Designing a minibinder against a Flavobacteriaceae dihydroorotase

A lysine stands on one strand of this dihydroorotase from Flavobacteriaceae, its long hydrocarbon stem ending in a positive charge. Beside it lie a valine, a serine and a short loop carrying an aspartate. A helical minibinder of 93 residues is modelled against this patch.

Target sequence: MKNVILIVVFALFSLNLEAQQQKTGIENDVKVGTMLTINKPSTQEYMHIQFPRRNIIIKRGGIVNMNNISGKEVVVSKIGENRKGVVVVTLKRADGRKFFNSFPIVKANLNDALAAGELVL

Starting binder: SFEEEKKKYPGLSERGVMFRYLRSKLQRQLDGGGDARELQRLVLELLKKVDDKEWQKIFLSSIEVILERKAKRNPDFKETLERFRAFKAAQLQ

Modelled complex:
Amino acid sequence: MKNVILIVVFALFSLNLEAQQQKTGIENDVKVGTMLTINKPSTQEYMHIQFPRRNIIIKRGGIVNMNNISGKEVVVSKIGENRKGVVVVTLKRADGRKFFNSFPIVKANLNDALAAGELVL
Amino acid sequence: SFEEEKKKYPGLSERGVMFRYLRSKLQRQLDGGGDARELQRLVLELLKKVDDKEWQKIFLSSIEVILERKAKRNPDFKETLERFRAFKAAQLQ
């Protein structure tokens, strides 16, 4: 009985977050300091987070390990727009480490990454 | 304590542990009534451990985002939010 009630509460909380995100235009609520989680890629690779290409990571002496990216917390360090007016966020790892031991930031198309489930609030 | 939080996450950098620790402490402070002076003292203590001004701004901004969300749903946090904004502005001059 109690565990069923807890599961229902978690489910309702999750639905409320999704509904609020859809109704309010969640990109308007994201700003410097907002925490996000990198989730699984929407295809075989991330389509809306601008990770550097493998060869560039290697040239910088980095470590190419995409398996460790999913589940990592990031924080918005900057917000901007591209030429088409699409919101682009600059992300830092919340643990203070560099992506692939070599890149302090990555950029993401905020709305597409959220809609595709590649970033999660 | 901060040192106990470091033990939970040995693979995290000091900044990463600090984000997690502050979030945990902030949650406990808000559960206990959201005293603005206690929050500011905690933040000042933690900021002394961060030499990077960009990270200090991100840290303070992340706290502000959390307080804004709380104040939207509970007016009792509006004064805490306003005081924190003034505190943040003073730290970033």

The binder's fourth helix runs past that lysine, target Lys92, and on to target Lys31, while its first loop and second helix meet the loop around target Asp95. All structures and binding outcomes here are computational estimates, and none has been measured. Each candidate adds mutations to the best binder so far, called the template.

What happens with R23N, E54F, I58Y and S62N together? In the template, Arg23 and Glu54 form salt bridges with target Glu73 and Lys92, Ile58 rests on target Val75, Ser77 and Lys92, and Ser62 hydrogen-bonds to the backbone of target Gly33. Prediction: the candidate comes out far behind, with no reliable placement on the target. Losing charge pairs while enlarging packed side chains may be too much, though no mutation can be singled out.

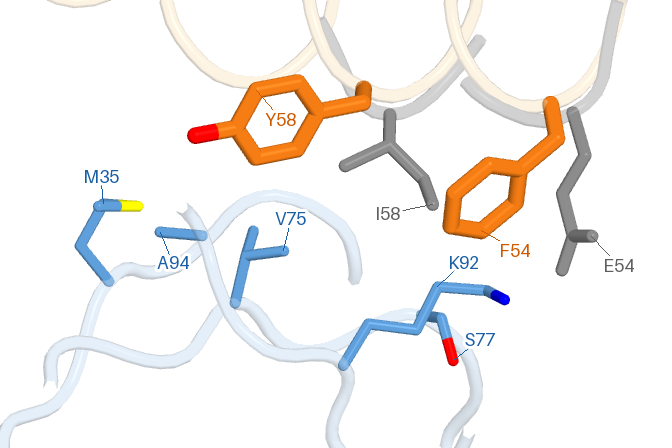
I58Y and E54F near target Val75, Ser77 and Lys92, with old side chains gray, new ones orange and target residues blue. These views use one predicted model apiece and draw its polar contacts as dashes; some don't hold up in repeat predictions, and the text doesn't count them.

What about S61D alone? The binder's Ser61, on the fourth helix, lies against target Val32. Prediction: the modelled interaction gets much weaker, and no dependable complex emerges. A carboxylate beside valine probably sheds water without gaining a charged partner.

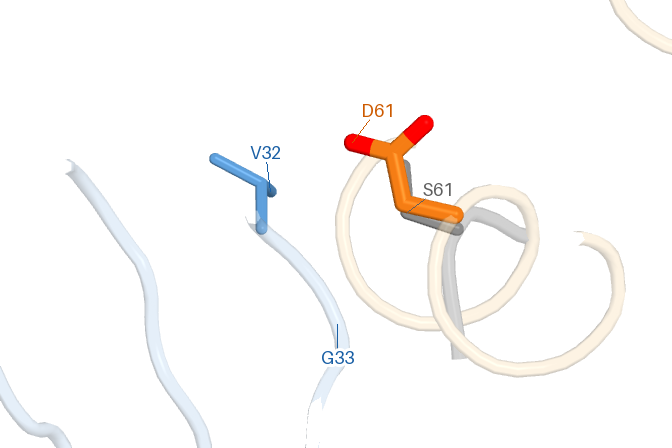
S61D beside target Val32 and Gly33.

How do G16A and E54K fare? Gly16, in the binder's second helix, shares a backbone hydrogen bond with target Asp95, and Glu54 pairs with target Lys92. Prediction: the candidate is far inferior by the score, and its docking is uncertain. The new lysine could repel target Lys92, and the added methyl could crowd the loop.

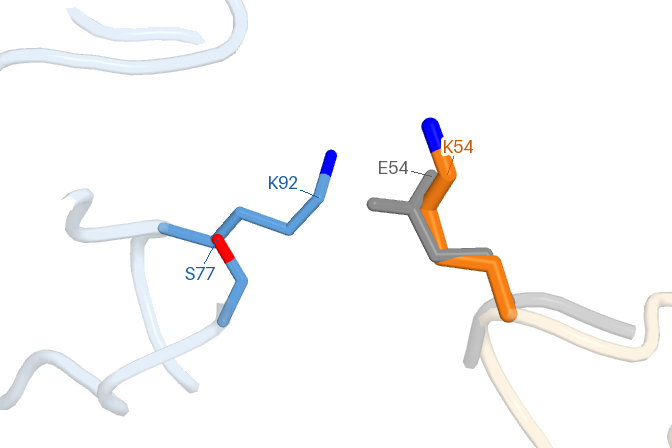
E54K near target Ser77 and Lys92.

What do F19L and E68Y do? Phe19, on the second helix, touches target Ala94, while Glu68, on the fourth, makes a salt bridge with target Lys31. Prediction: the modelled interface deteriorates sharply, leaving no credible arrangement. The loss of either the aromatic ring or the charge pair could be responsible.

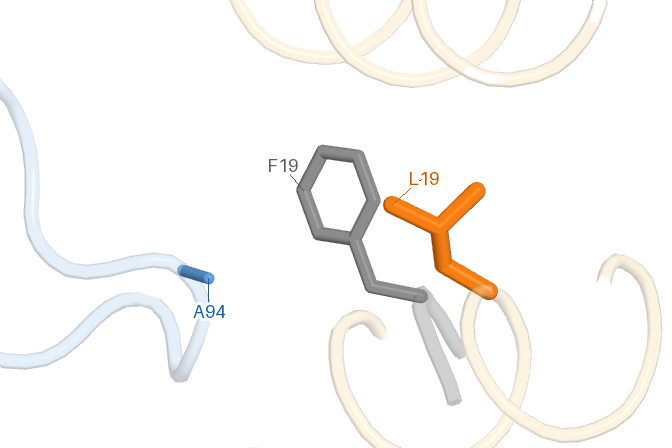
F19L beside target Ala94.

And L12Y by itself? Leu12 sits in the binder's first loop, against target Asp95. Prediction: the candidate comes out far ahead and becomes the template. Tyr12 still leans on target Asp95, but the binder shifts so that Phe19 reaches target Val75 and Trp55 leaves it. The gain may come from this reseating more than from the tyrosine's own contact.

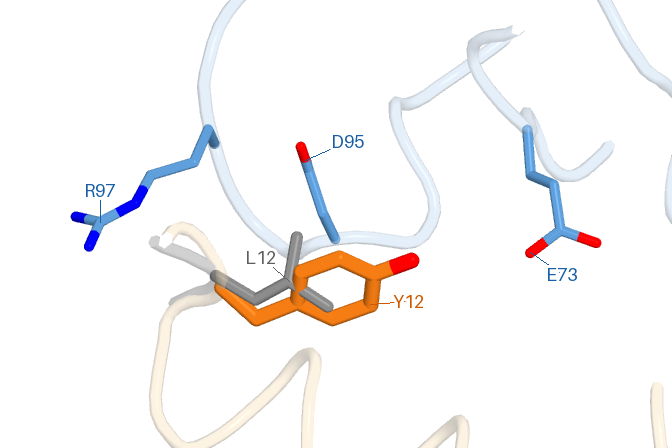
L12Y near target Glu73, Asp95 and Arg97.

What follows from E54A with W55F? Glu54 and Trp55, neighbours on the fourth helix, both press against target Lys92. Prediction: computed binding is much weaker, and the binder finds no convincing position. Both side chains shrink, which plausibly uncovers the lysine's stem.

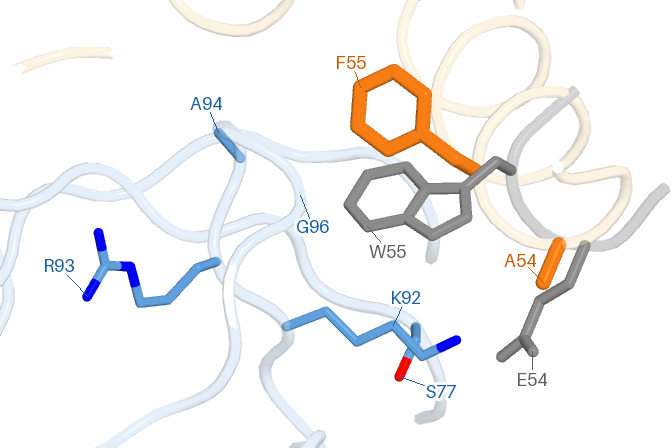
W55F and E54A near target Lys92, Ala94 and Gly96.

How does Y12R with F84K compare? Tyr12 contacts target Asp95, whereas Phe84, in the fifth helix, has no regular target partner. Prediction: the candidate falls far behind, without a trustworthy docking. Arginine might suit an aspartate, but target Arg97 is also nearby, and a charge replacing Phe84 could disturb the binder's own packing.

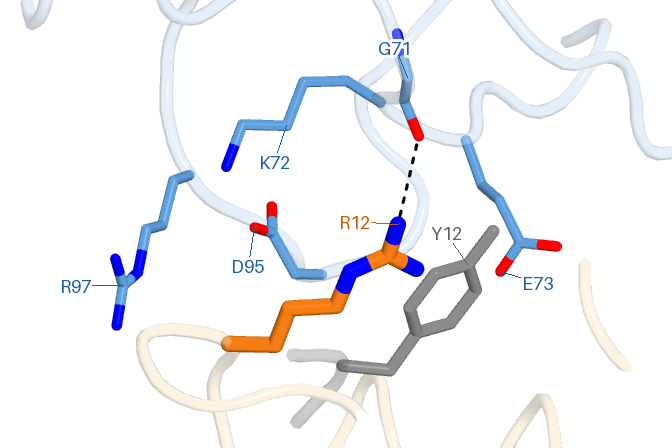
Y12R near target Glu73, Asp95 and Arg97.

What about Y12S and T80V? Tyr12 again starts against target Asp95, and Thr80, on the fifth helix, makes no lasting target contact. Prediction: the modelled interaction gets far weaker, with no settled complex. Serine may be too small to cover the loop, although T80V could contribute.

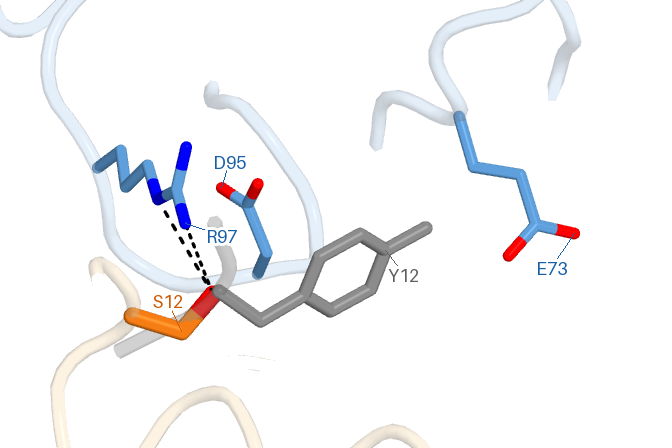
Y12S near target Glu73, Asp95 and Arg97.

What comes of F19Y, D31S, Q40F and V65N? Phe19 nestles among target Met35, Val75 and Ala94, and Val65 covers target Lys31 and Gly33. The binder's Asp31 and Gln40 have no steady partners there. Prediction: the candidate is greatly inferior by the score. It docks differently, with Tyr19 keeping target Met35 and hydrogen-bonding to the backbone of target Gly33, and Asn65 bonding to that of target Val32. These polar contacts seem a poor exchange for the nonpolar packing lost.

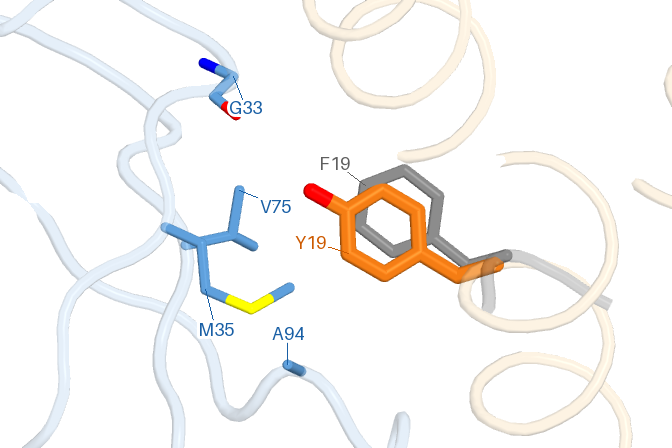
F19Y among target Gly33, Met35, Val75 and Ala94.

How do E54R and Q91P play out? Glu54 lies along target Lys92, and Gln91, near the binder's end, has no consistent target contact. Prediction: the modelled interface deteriorates badly, and placement becomes unreliable. As with E54K, a positive charge beside the lysine is a likely cause, but proline may also disrupt the fifth helix.

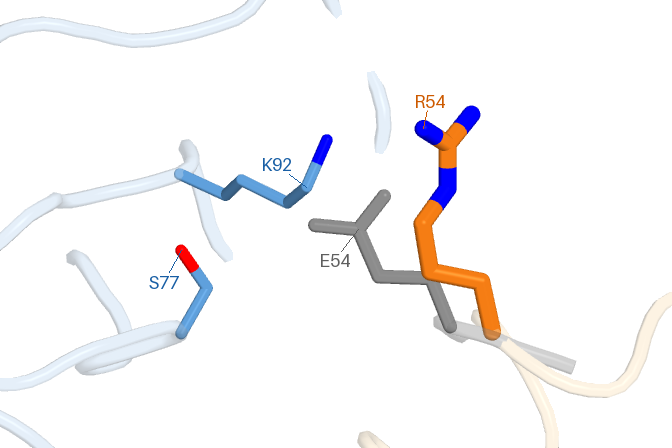
E54R near target Ser77 and Lys92.

What is the effect of P10N, G11N, F19I and R83Q? Pro10 grazes target Arg97, to which the backbone of Gly11 hydrogen-bonds. Phe19 meets target Met35, Val75 and Ala94, and Arg83 has no regular partner. Prediction: the candidate comes out behind. The binder sits differently, its asparagines hold no steady contact, and Ile19 lands on target Ile7 and Phe10. Altering both the loop and the ring may have loosened the original seating.

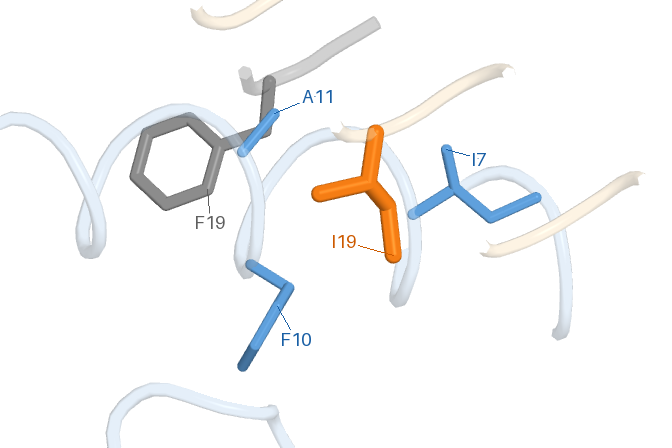
F19I with target Ile7, Phe10 and Ala11.

What about Q29E, L39E, K70E and R83P? These sites are spread over the binder's second to fifth helices, and none touches the target consistently. Prediction: expected binding is far weaker, with no believable docking. Lost contacts cannot explain this, but added negative charge and a proline within a helix might destabilize the binder.

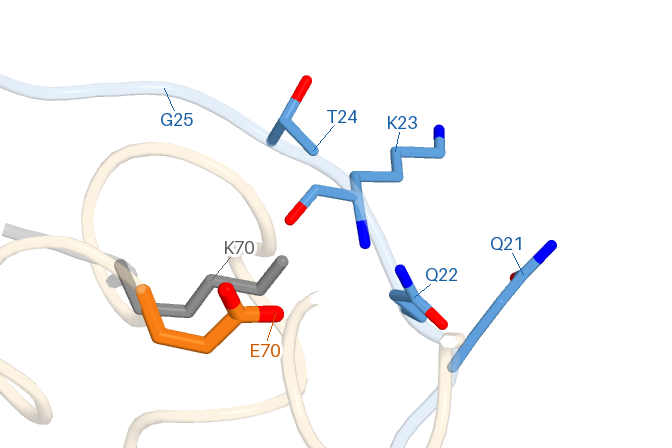
K70E near target Gln21, Gln22 and Lys23.

How do K72V, N74W, F84M and Q91F fare? Lys72, on the fourth helix, only brushes target Asp29, and the binder's Asn74, Phe84 and Gln91 make no lasting target contact. Prediction: the candidate is far inferior by the score, and its position is unresolved. So little direct contact is at stake that the cause is unclear.

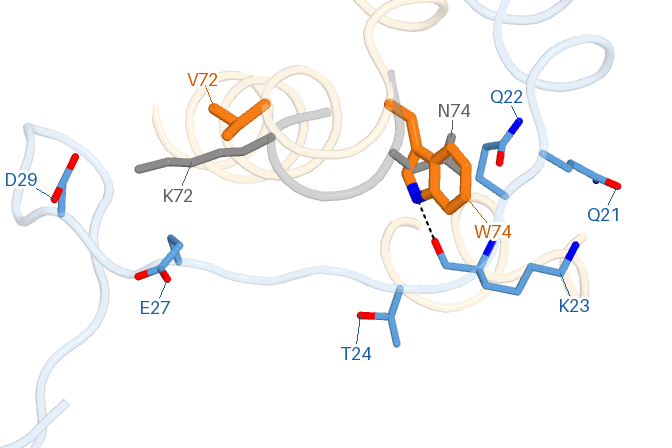
N74W and K72V near target Gln22, Lys23, Glu27 and Asp29.

What happens with F77G and F84Q? Both phenylalanines belong to the fifth helix, and neither has a regular target partner. Prediction: the modelled interaction gets much weaker. The binder shifts, with Gly77 just skimming target Glu18 and Gln84 holding no contact. The rings may support the binder's fold, which a flexible glycine and a polar glutamine would do less well.

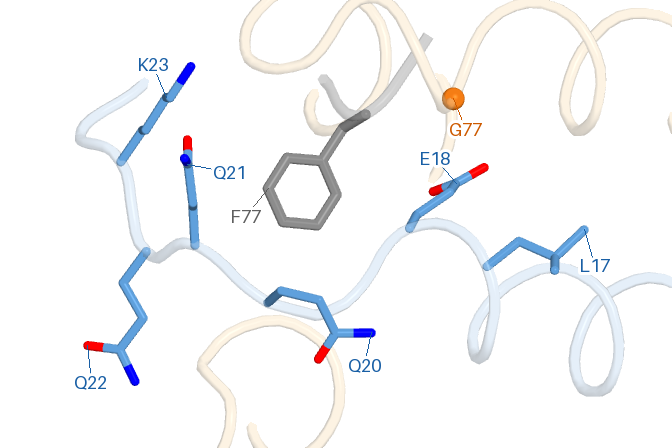
F77G near target Leu17, Glu18 and Gln21.

And A90I alone? Ala90, late in the fifth helix, has no steady contact with the target. Prediction: the candidate comes out behind. Ile90 picks up target Ile5 and Leu6, on a greasy stretch outside the main site. That added packing brings no predicted benefit, perhaps because it competes with the preferred seating.

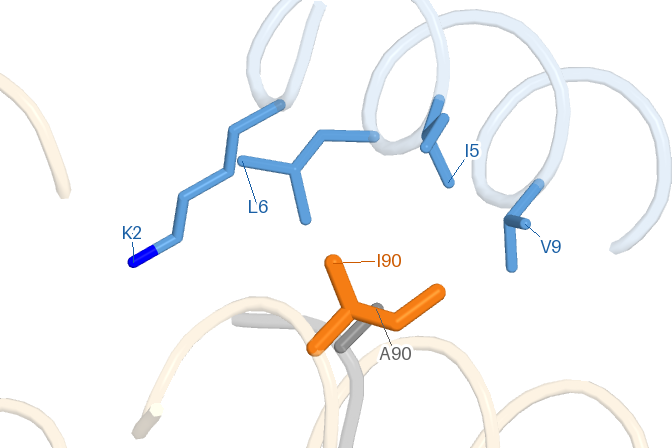
A90I near target Ile5, Leu6 and Val9.

What do D51E and S61A do? Asp51, in a binder loop, has no regular target partner, and Ser61 touches target Val32. Prediction: the modelled interface improves, and this becomes the template. Ala61 stays on target Val32 and Glu51 makes no steady contact, while Ser13 gains target Arg97 and Trp55 regains target Val75. A methyl group plausibly suits the valine, but the credit cannot be divided between the mutations.

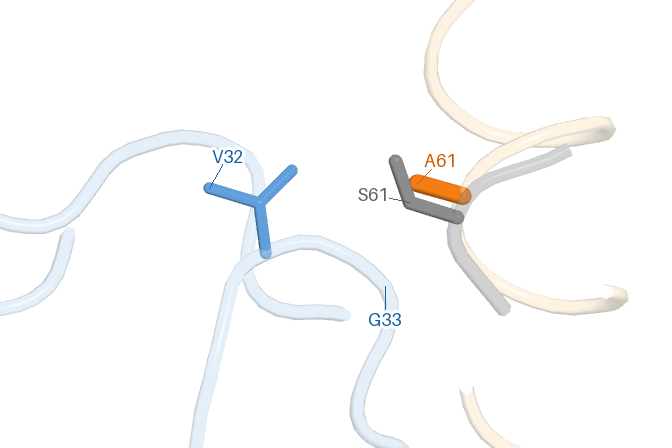
S61A beside target Val32 and Gly33.

How about Y12L, M18L, A61S and I63S? Tyr12 rests on target Asp95 and Ala61 on target Val32, while the binder's Met18 and Ile63 lack steady target contacts. Prediction: the candidate is superior by the score and becomes the template. The restored Leu12 and Ser61 keep those partners, and Leu18 and Ser63 gain none. The binder shifts, parting Ser13 from target Arg97 and breaking the salt bridge between Arg20 and target Glu73. The contacts do not explain the gain, but evidently neither Tyr12 nor Ala61 is essential here.

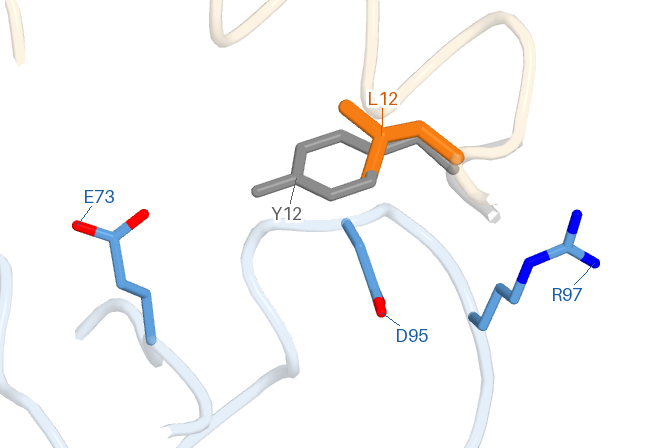
Y12L near target Glu73, Asp95 and Arg97.

What does R23I change? In this template, Arg23 of the second helix lies against target Met35. Prediction: computed binding is weaker. Ile23 hardly reaches the methionine, and although Arg20 recovers its salt bridge with target Glu73, that does not compensate. A short, branched side chain probably lacks the reach of arginine's stem.

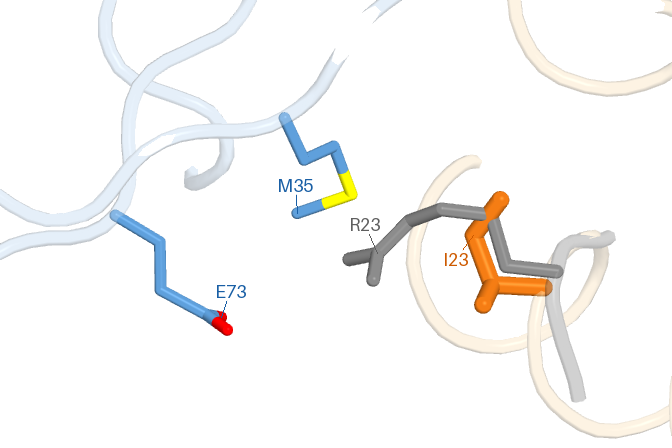
R23I near target Met35 and Glu73.

What comes of L12I, S13I, R23M and S61D? Leu12 touches target Asp95, and Ser13 hydrogen-bonds to that residue's backbone and lies on target Gly96. Arg23 contacts target Met35, and Ser61 target Val32. Prediction: the modelled interface deteriorates greatly. Met23 and Asp61 keep those partners, but both isoleucines only graze target Asp95 and Arg97. Gly11 loses its bond to target Arg97, and Phe19 and Trp55 leave target Val75, though Trp55 gains target Ala94. The loosened loop is a likely cause, as is S61D, which was already costly alone.

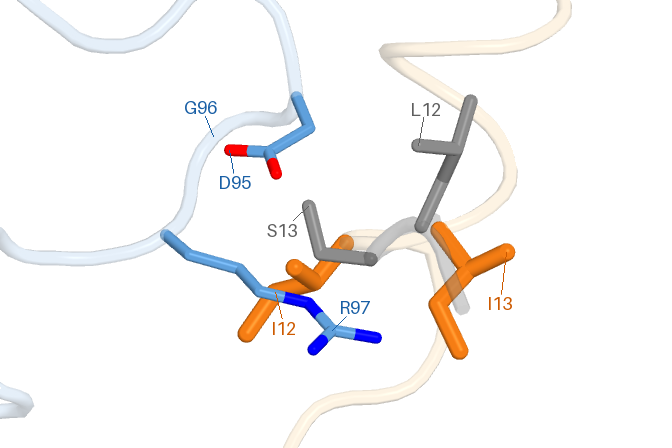
S13I and L12I near target Asp95, Gly96 and Arg97.

The best design overall is the template produced by Y12L, M18L, A61S and I63S. It has a confidently modelled interface and comes out far ahead of the start in the prediction. Its only net mutations are M18L, D51E and I63S, none in steady contact with the target, so their effect is presumably indirect.

Final binder: SFEEEKKKYPGLSERGVLFRYLRSKLQRQLDGGGDARELQRLVLELLKKVEDKEWQKIFLSSSEVILERKAKRNPDFKETLERFRAFKAAQLQ

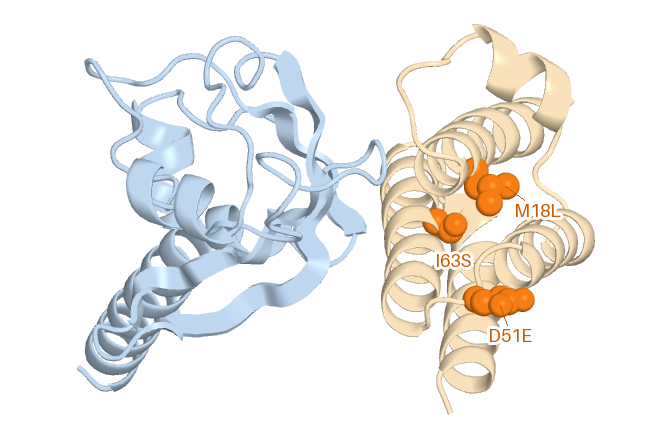
The final complex, with the target pale blue, the binder pale orange and side chains that differ from the start as orange spheres.

For this target, the predictions favor surrounding Lys92 with an acid at binder position 54, a large aromatic at 55 and an aliphatic side chain at 58, the latter two also covering target Val75. They favor phenylalanine at 19 among target Met35, Val75 and Ala94, and a long side chain at 23 to reach the methionine. The loop around target Asp95 and Arg97 is met by the binder's Gly11 and Ser13, which supply hydrogen bonds, with leucine or tyrosine at 12.

Along the fourth helix, the preferred designs keep a small, neutral residue at 61 against target Val32, serine at 62 bonding to the backbone of target Gly33, valine at 65, and glutamates at 64 and 68 pairing with target Lys31.

The clearest things to avoid, each predicted to be worse on its own, are aspartate at 61 and isoleucine at 23 or 90. With less certainty, because the mutations came in groups, the predictions also disfavor positive charge at 54, replacing Phe19 or Ser13, putting proline in the fifth helix, and removing its phenylalanines.